# Designing a minibinder for the ribonuclease P protein

This site on the ribonuclease P protein component from Bacillota mixes aromatic rings and exposed backbone with flexible, positively charged side chains. A binder must cover the nonpolar surface while finding partners for the polar groups it takes out of water.

Target sequence: METLKKNYEFSRVYRKGKYFSGQYLTINVLENIYGYSRIGISVSKKAYKSSVKRNLYRRRIKEIVRTGCFNLKQGYDLIFVVKKTEQIPPYREIEKEIIDLLEKAKLILKNEENNNQVD

Starting binder, 71 residues: HPPFAGIGPEIDEDGNMVGKGLEPLSLEALKMLRDEWKRRLKEVKDEKEKKNIRQFIEHLEILIDFLEEQQ

Predicted structure:
Amino acid sequence: METLKKNYEFSRVYRKGKYFSGQYLTINVLENIYGYSRIGISVSKKAYKSSVKRNLYRRRIKEIVRTGCFNLKQGYDLIFVVKKTEQIPPYREIEKEIIDLLEKAKLILKNEENNNQVD
Amino acid sequence: HPPFAGIGPEIDEDGNMVGKGLEPLSLEALKMLRDEWKRRLKEVKDEKEKKNIRQFIEHLEILIDFLEEQQ
Repeated sequence: METLKKNYEFSRVYRKGKYFSGQYLTINVLENIYGYSRIGISVSKKAYKSSVKRNLYRRRIKEIVRTGCFNLKQGYDLIFVVKKTEQIPPYREIEKEIIDLLEKAKLILKNEENNNQVD
Repeated sequence: HPPFAGIGPEIDEDGNMVGKGLEPLSLEALKMLRDEWKRRLKEVKDEKEKKNIRQFIEHLEILIDFLEEQQ
């Protein structure tokens, strides 16, 4: 899984990309010129003061994206931003919202049976 | 005369919020823009328009927070 690394890469996505907001997360999406997608995960101290909680949340998002039951469209820079909530939501709630946001952004690829276009 | 004329919530053809006009803005300009839209939100009556403004403010807050953490 490729990741965003430099500050200017995050800044560019925030400034130029599309924005999709959910209950627990937002995603920011910007088409890139590469043949693959790059992922960033932002969990600020304003969202969760505890570094243990921030790292737990970050690991859960990484796991969902890496092991999720979906085909992620390639060629996009994508940032997950965690919102401040009273408690970290259950893993399944985070997963459901990630899928919903990715579908809304049209980043989920359908299975090959959707190929009537060959004709 | 507003310093940020034409910079606000933008919705694309699919109904999704898009960043527009934010690329040249400094951290301080982004904070001024956010505060201006917070003031405008108080005067807006239409609920759909309020929702769009709130989402735009949320987006500005995310970018502002990111830039502040880099200082």

All structures and binding effects described here are computed, not measured. Each candidate makes one substitution in the incumbent, the best binder so far.

## 1. Phenylalanine 66 to methionine

In the binder's second helix, Phe66 rests against target Asn7, Phe10, Ser11 and Tyr14. Methionine is predicted to impair binding severely. It reaches all of these except Asn7, but a flexible chain probably covers the patch less well than a ring.

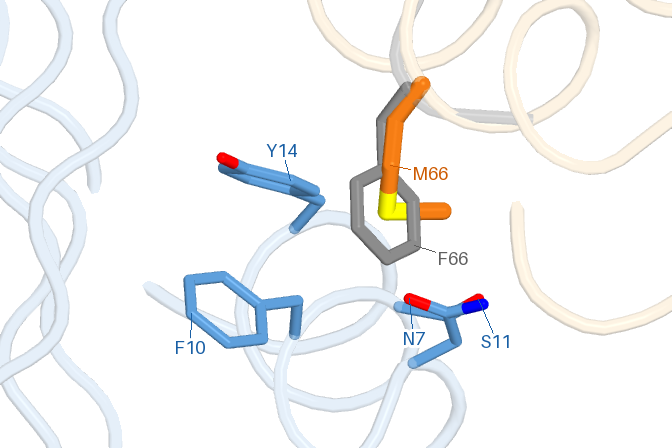
Phenylalanine 66 (gray) to methionine (orange), with target Asn7, Phe10, Ser11 and Tyr14 (blue). Throughout, dashed lines are the polar contacts of just the one model drawn; some don't hold up in repeat predictions, and the text doesn't count them.

## 2. Leucine 25 to serine

The backbone of binder loop residue Leu25 hydrogen-bonds to target Arg15. Serine produces a loss in predicted binding. The bond survives, so the contacts leave the loss unexplained.

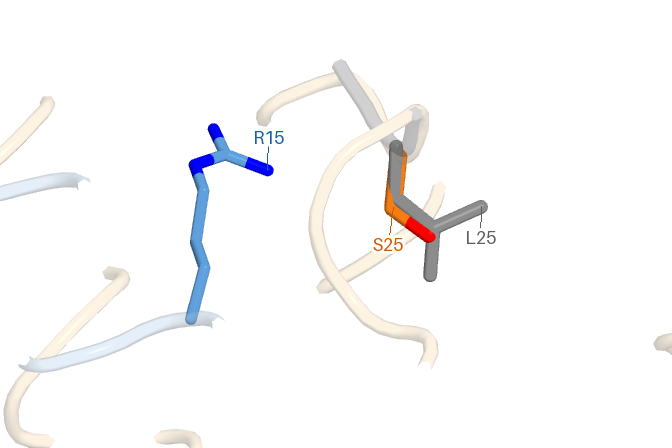
Leucine 25 to serine, with target Arg15.

## 3. Leucine 22 to phenylalanine

In the binder's loop, Leu22 lies against target Arg15 and offers it a backbone hydrogen bond. The variant's computed binding is judged far worse. No reliable placement emerges, perhaps because the ring suits this loop poorly.

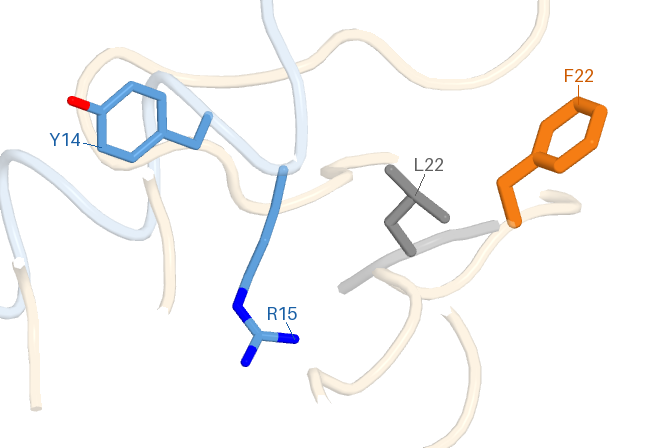
Leucine 22 to phenylalanine, overlaid on the earlier pose with target Tyr14 and Arg15.

## 4. Aspartate 65 to asparagine

Asp65, on the binder's second helix, forms a salt bridge with target Lys46. The variant is expected to bind much less readily. The binder shifts and Asn65 has no lasting partner, suggesting that the negative charge helps fix the helix in place.

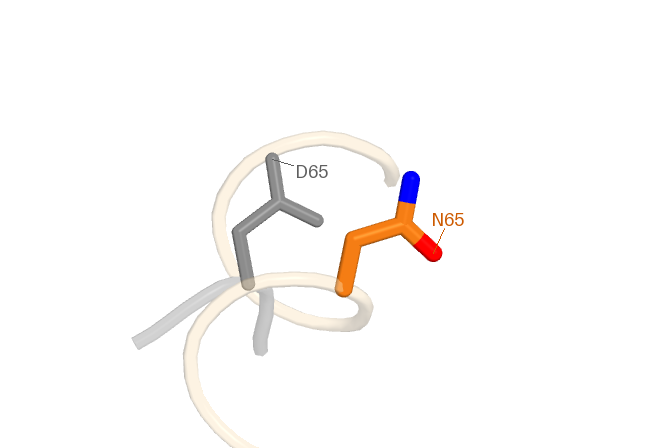
Aspartate 65 to asparagine, with the old binder overlaid on the new pose.

## 5. Leucine 22 to aspartate

This candidate puts a charge where binder Leu22 meets target Arg15. Predicted binding goes down sharply. Asp22 finds no stable contact, and the binder shifts, losing its links to target Lys18, Phe20 and Lys106. Nonpolar contact with this arginine apparently matters more here than an opposite charge.

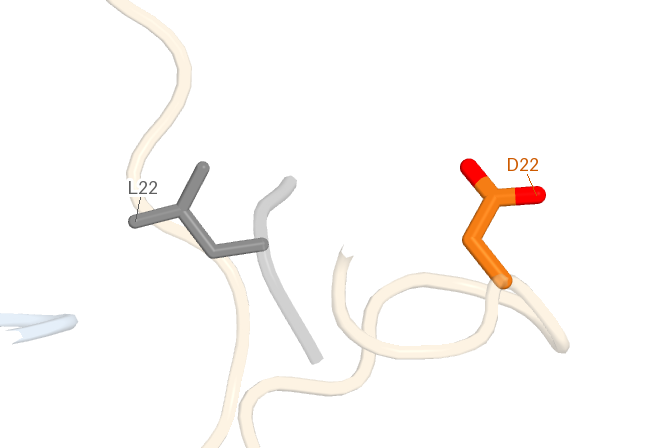
Leucine 22 to aspartate, with the old binder overlaid on the new pose.

## 6. Leucine 22 to threonine

The same binder leucine, against target Arg15, becomes a shorter, branched residue. Predicted affinity is compromised, though less than with aspartate or phenylalanine. Thr22 hydrogen-bonds to the arginine's backbone, which seems not to repay the lost packing.

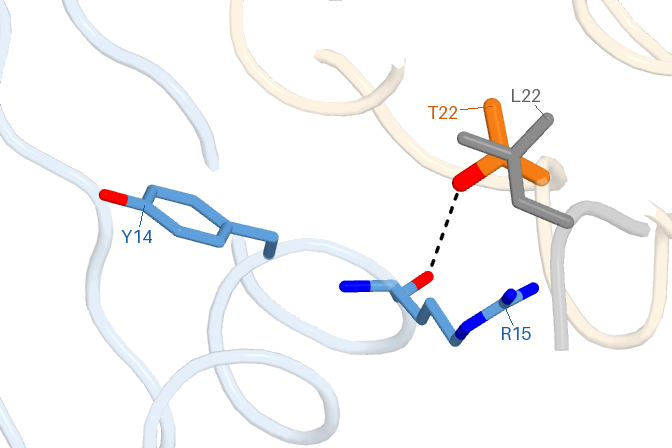
Leucine 22 to threonine, with target Tyr14 and Arg15.

## 7. Isoleucine 62 to glycine

From the binder's second helix, Ile62 nestles among target Tyr14, Thr26 and Val81. Glycine greatly impairs modelled binding. The binder's placement becomes uncertain; removing the side chain probably leaves a cavity and loosens the helix.

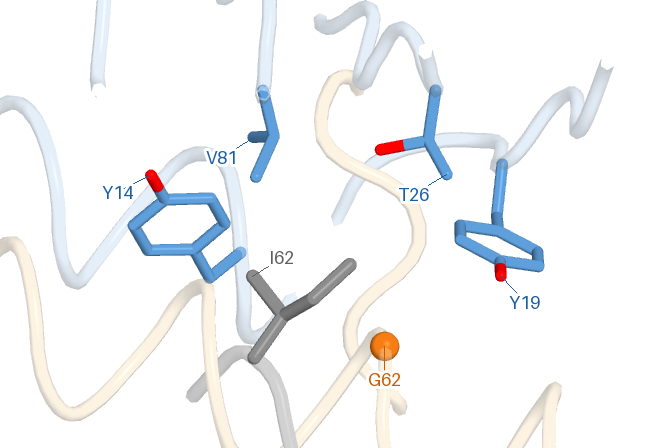
Isoleucine 62 to glycine, overlaid on the earlier pose with target Tyr14, Tyr19, Thr26 and Val81.

## 8. Leucine 63 to tryptophan

Neighbouring binder Leu63 touches target Tyr14 and Arg15. Tryptophan produces a large loss in predicted binding. It keeps both partners and new contacts appear elsewhere, but binder Leu22 and Glu23 lose their backbone bonds to target Arg15. The bulky ring may disturb the loop's hold on that arginine.

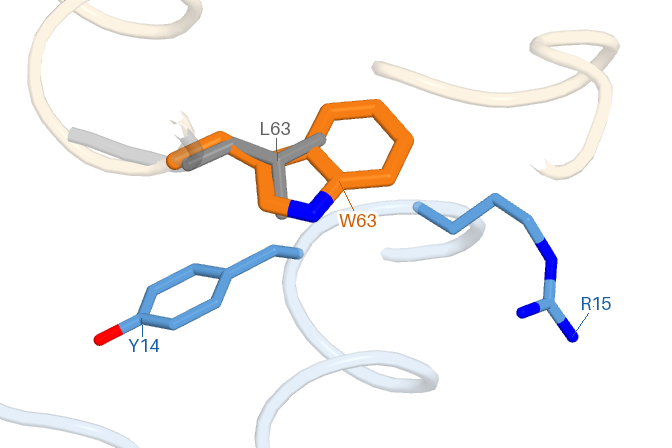
Leucine 63 to tryptophan, with target Tyr14 and Arg15.

## 9. Glutamine 55 to isoleucine

Gln55, on the binder's second helix, only grazes target Tyr19. The variant's computed binding is judged better, and it becomes the incumbent. Ile55 sits against target Tyr19 and Ser21, while binder Val18 gains contact with target Lys18. A branched hydrocarbon probably covers the tyrosine better than a polar amide does.

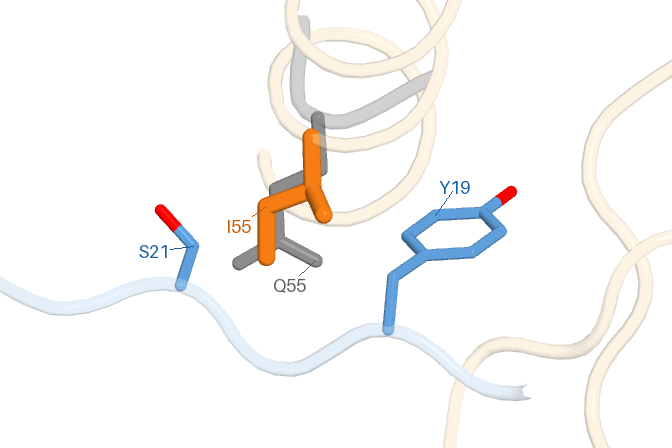
Glutamine 55 to isoleucine, with target Tyr19 and Ser21.

## 10. Leucine 22 to phenylalanine, alongside Ile55

With Ile55 now in the binder, phenylalanine again replaces the leucine touching target Arg15. The variant is expected to bind far less readily than the incumbent. Phe22 keeps leucine's contacts, but binder Met17 stops packing against target Tyr19, and binder His59 against target Tyr14. Although the helix gains contacts with target Tyr19, the ring appears to upset the wider fit.

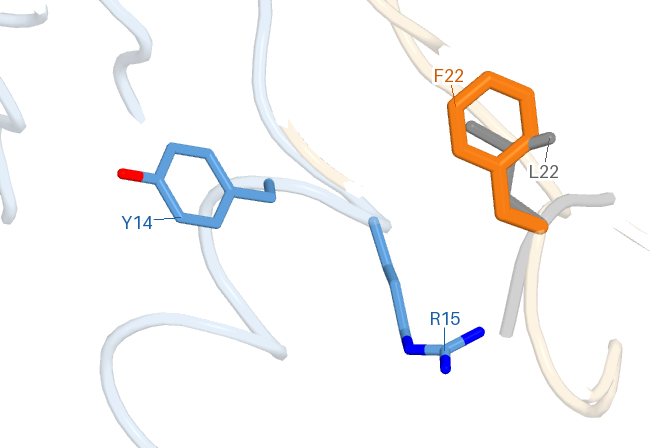
Leucine 22 to phenylalanine, with target Tyr14 and Arg15.

## 11. Phenylalanine 66 to glutamine

Binder Phe66 still spans target Asn7, Phe10, Ser11 and Tyr14. With glutamine, predicted binding goes down. Like methionine, it misses target Asn7. Binder Gln70 also loses its hydrogen bond to that residue, and binder Glu68 its salt bridge to target Lys46. Both replacements suggest that the ring's breadth matters.

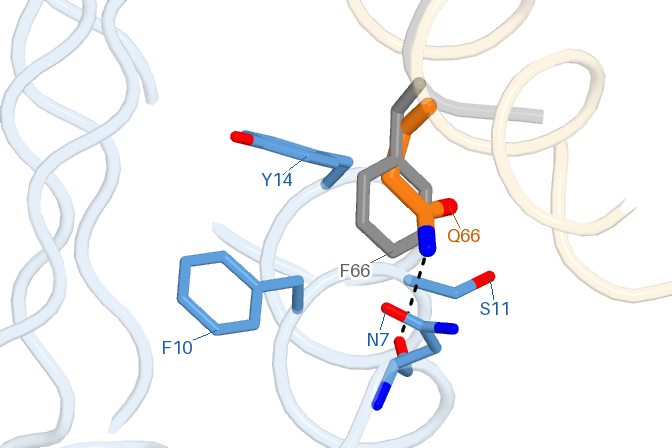
Phenylalanine 66 to glutamine, with target Asn7, Phe10, Ser11 and Tyr14.

## 12. Histidine 59 to asparagine

His59, on the binder's second helix, touches target Tyr14 and Tyr19 and hydrogen-bonds to the target's Asn28 and Tyr14 backbone. Predicted affinity is improved, and Asn59 joins Ile55 in the incumbent. It gives up packing against target Tyr14 but keeps the hydrogen bonds, while binder Glu58 gains a bond to target Thr26. The smaller amide may let the helix settle more comfortably.

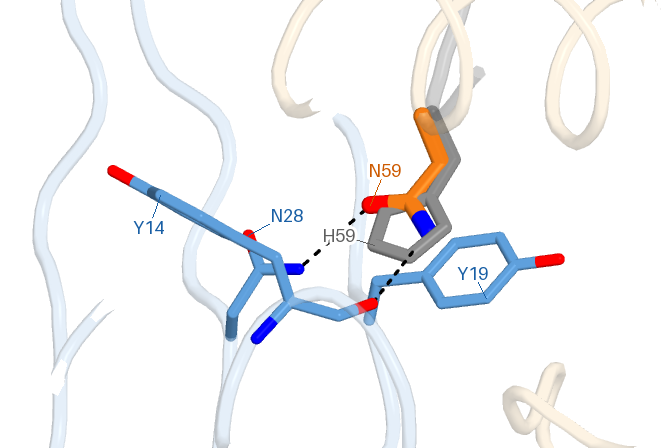
Histidine 59 to asparagine, with target Tyr14, Tyr19 and Asn28.

## 13. Methionine 17 to proline

Binder loop residue Met17 leans on target Tyr19, and their backbones hydrogen-bond. Proline is predicted to impair binding severely. It loses both interactions and merely brushes target Arg15. Its constrained ring and missing amide hydrogen probably prevent pairing with the target strand.

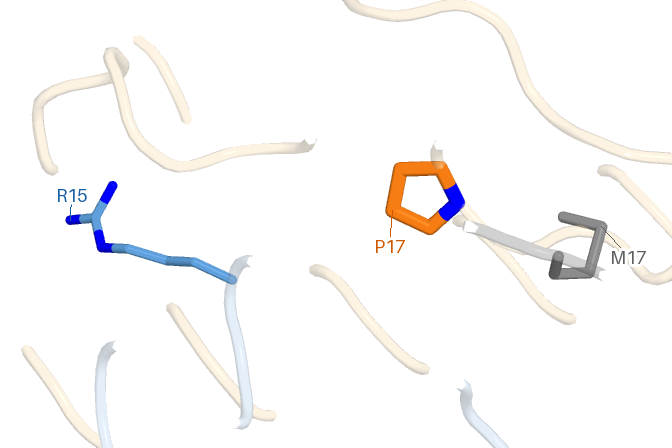
Methionine 17 to proline, with target Arg15 and the old binder overlaid on the new pose.

## 14. Glycine 19 to alanine

In the binder's loop, Gly19 pairs backbone to backbone with target Gly17. Alanine produces essentially no change in predicted binding and is not kept. The bond persists, and added contact with target Arg15 and Lys16 apparently brings little net benefit.

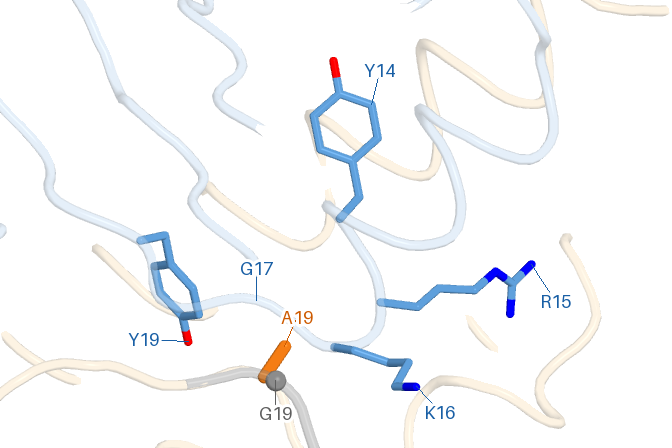
Glycine 19 to alanine, with target Tyr14, Arg15, Lys16, Gly17 and Tyr19.

## 15. Lysine 48 to arginine

Lys48, on the binder's second helix, has no persistent target contact. The variant's computed binding is judged roughly equivalent, so lysine stays. Arginine also finds no partner, as might be expected of a charge-preserving substitution outside the interface.

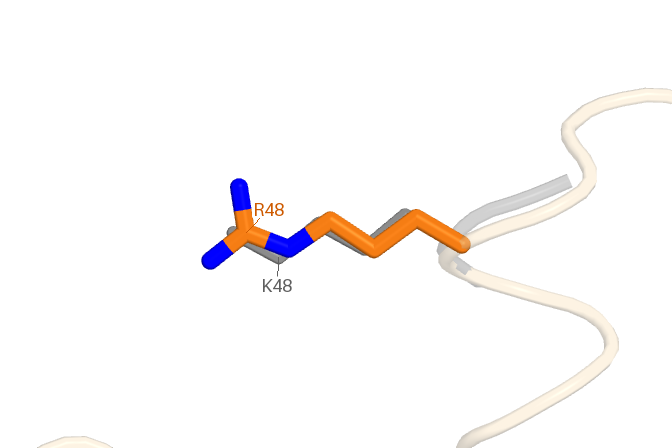
Lysine 48 to arginine, with no target residue close enough to show.

## 16. Glutamate 36 to tyrosine

Glu36, on the binder's first helix, makes no lasting contact with the target. The variant is expected to bind much less readily. Tyrosine makes none either, yet binder Glu58 and Glu68 lose their bonds to target Thr26 and Lys46, respectively. The effect seems indirect, and its cause is unclear.

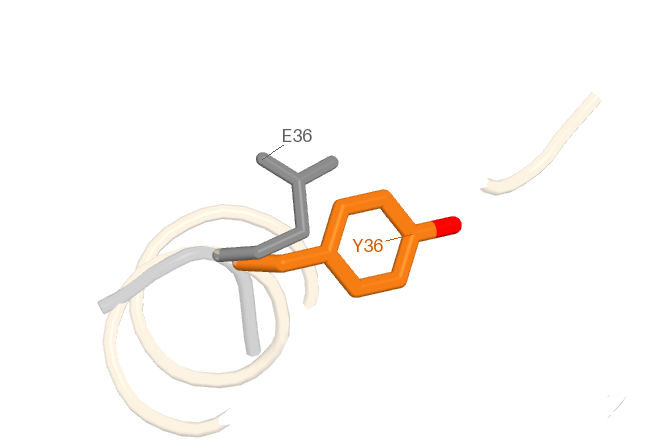
Glutamate 36 to tyrosine, with no target residue close enough to show.

## 17. Leucine 30 to asparagine

Also on the binder's first helix, Leu30 just skims target Arg15. Predicted binding goes down steeply. Asn30 has no stable target contact, and binder Leu22 and Glu23 lose their backbone bonds to that arginine, although binder Pro24 now touches it. Leucine may brace the loop from within the binder.

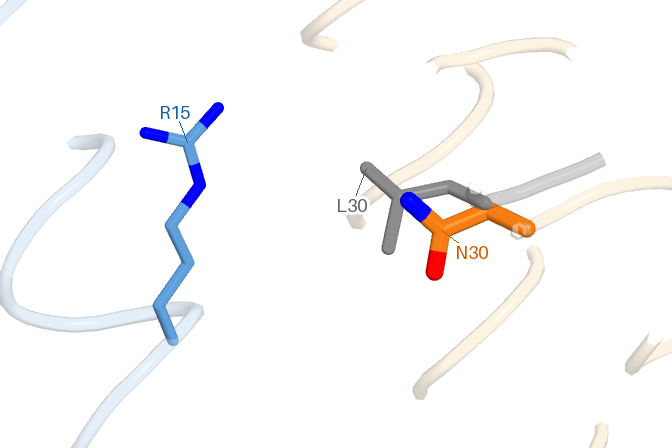
Leucine 30 to asparagine, with target Arg15.

## 18. Asparagine 59 to phenylalanine

Binder Asn59 touches target Tyr19 and hydrogen-bonds to the target's Asn28 and Tyr14 backbone. Predicted affinity is badly compromised. Phenylalanine touches these residues but cannot supply the hydrogen bonds, and the backbone pairing with target Gly17 and binder Glu68's salt bridge both disappear. Despite its aromatic neighbours, this position seems to need a compact polar group.

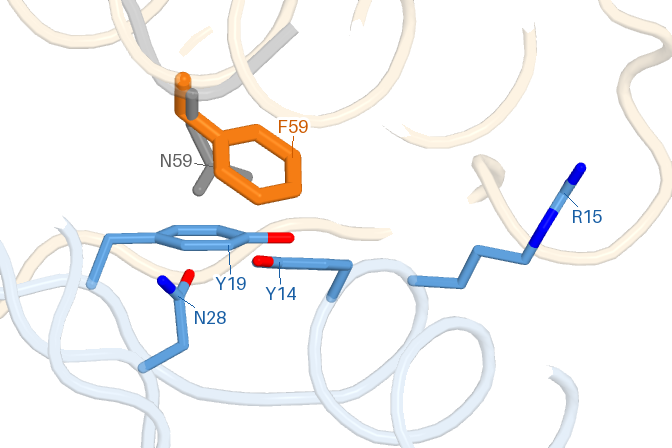
Asparagine 59 to phenylalanine, with target Tyr14, Arg15, Tyr19 and Asn28.

## What the predictions favor

The best design carries glutamine 55 to isoleucine and histidine 59 to asparagine. Its interface is confidently modelled, and its predicted binding is far better than that of the starting binder.

Final sequence: HPPFAGIGPEIDEDGNMVGKGLEPLSLEALKMLRDEWKRRLKEVKDEKEKKNIRIFIENLEILIDFLEEQQ

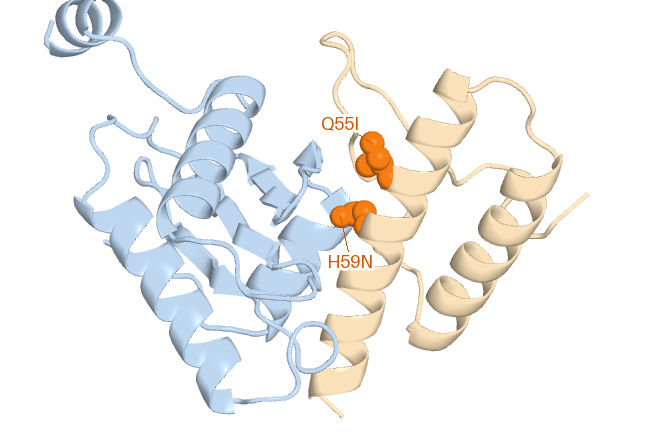
The final complex, with the target pale blue, the binder pale orange, and the substituted side chains Ile55 and Asn59 as orange spheres.

Along the binder's second helix, the predictions favor well-fitted nonpolar side chains: Ile55 against target Tyr19, and Ile62, Leu63 and the aromatic Phe66 around target Tyr14. Among them, position 59 does best with a small hydrogen-bonding amide. Binder Asp65 supplies a negative charge for target Lys46. Binder Glu58 and Glu68 also form salt bridges, though neither is tested directly.

In the binder's loop, the predictions favor a backbone at positions 17 and 19 that can pair with the target, and leucines at 22 and 25 around target Arg15, probably supported by binder Leu30.

They disfavor large rings at binder positions 22, 59 and 63, proline at 17, glycine at 62, a neutral amide at 65, flexible chains at 66, and polar replacements for the leucines at 22, 25 and 30. Positions with little target contact also deserve care: the conservative substitution at 48 is tolerated, but tyrosine at 36 carries a large predicted cost.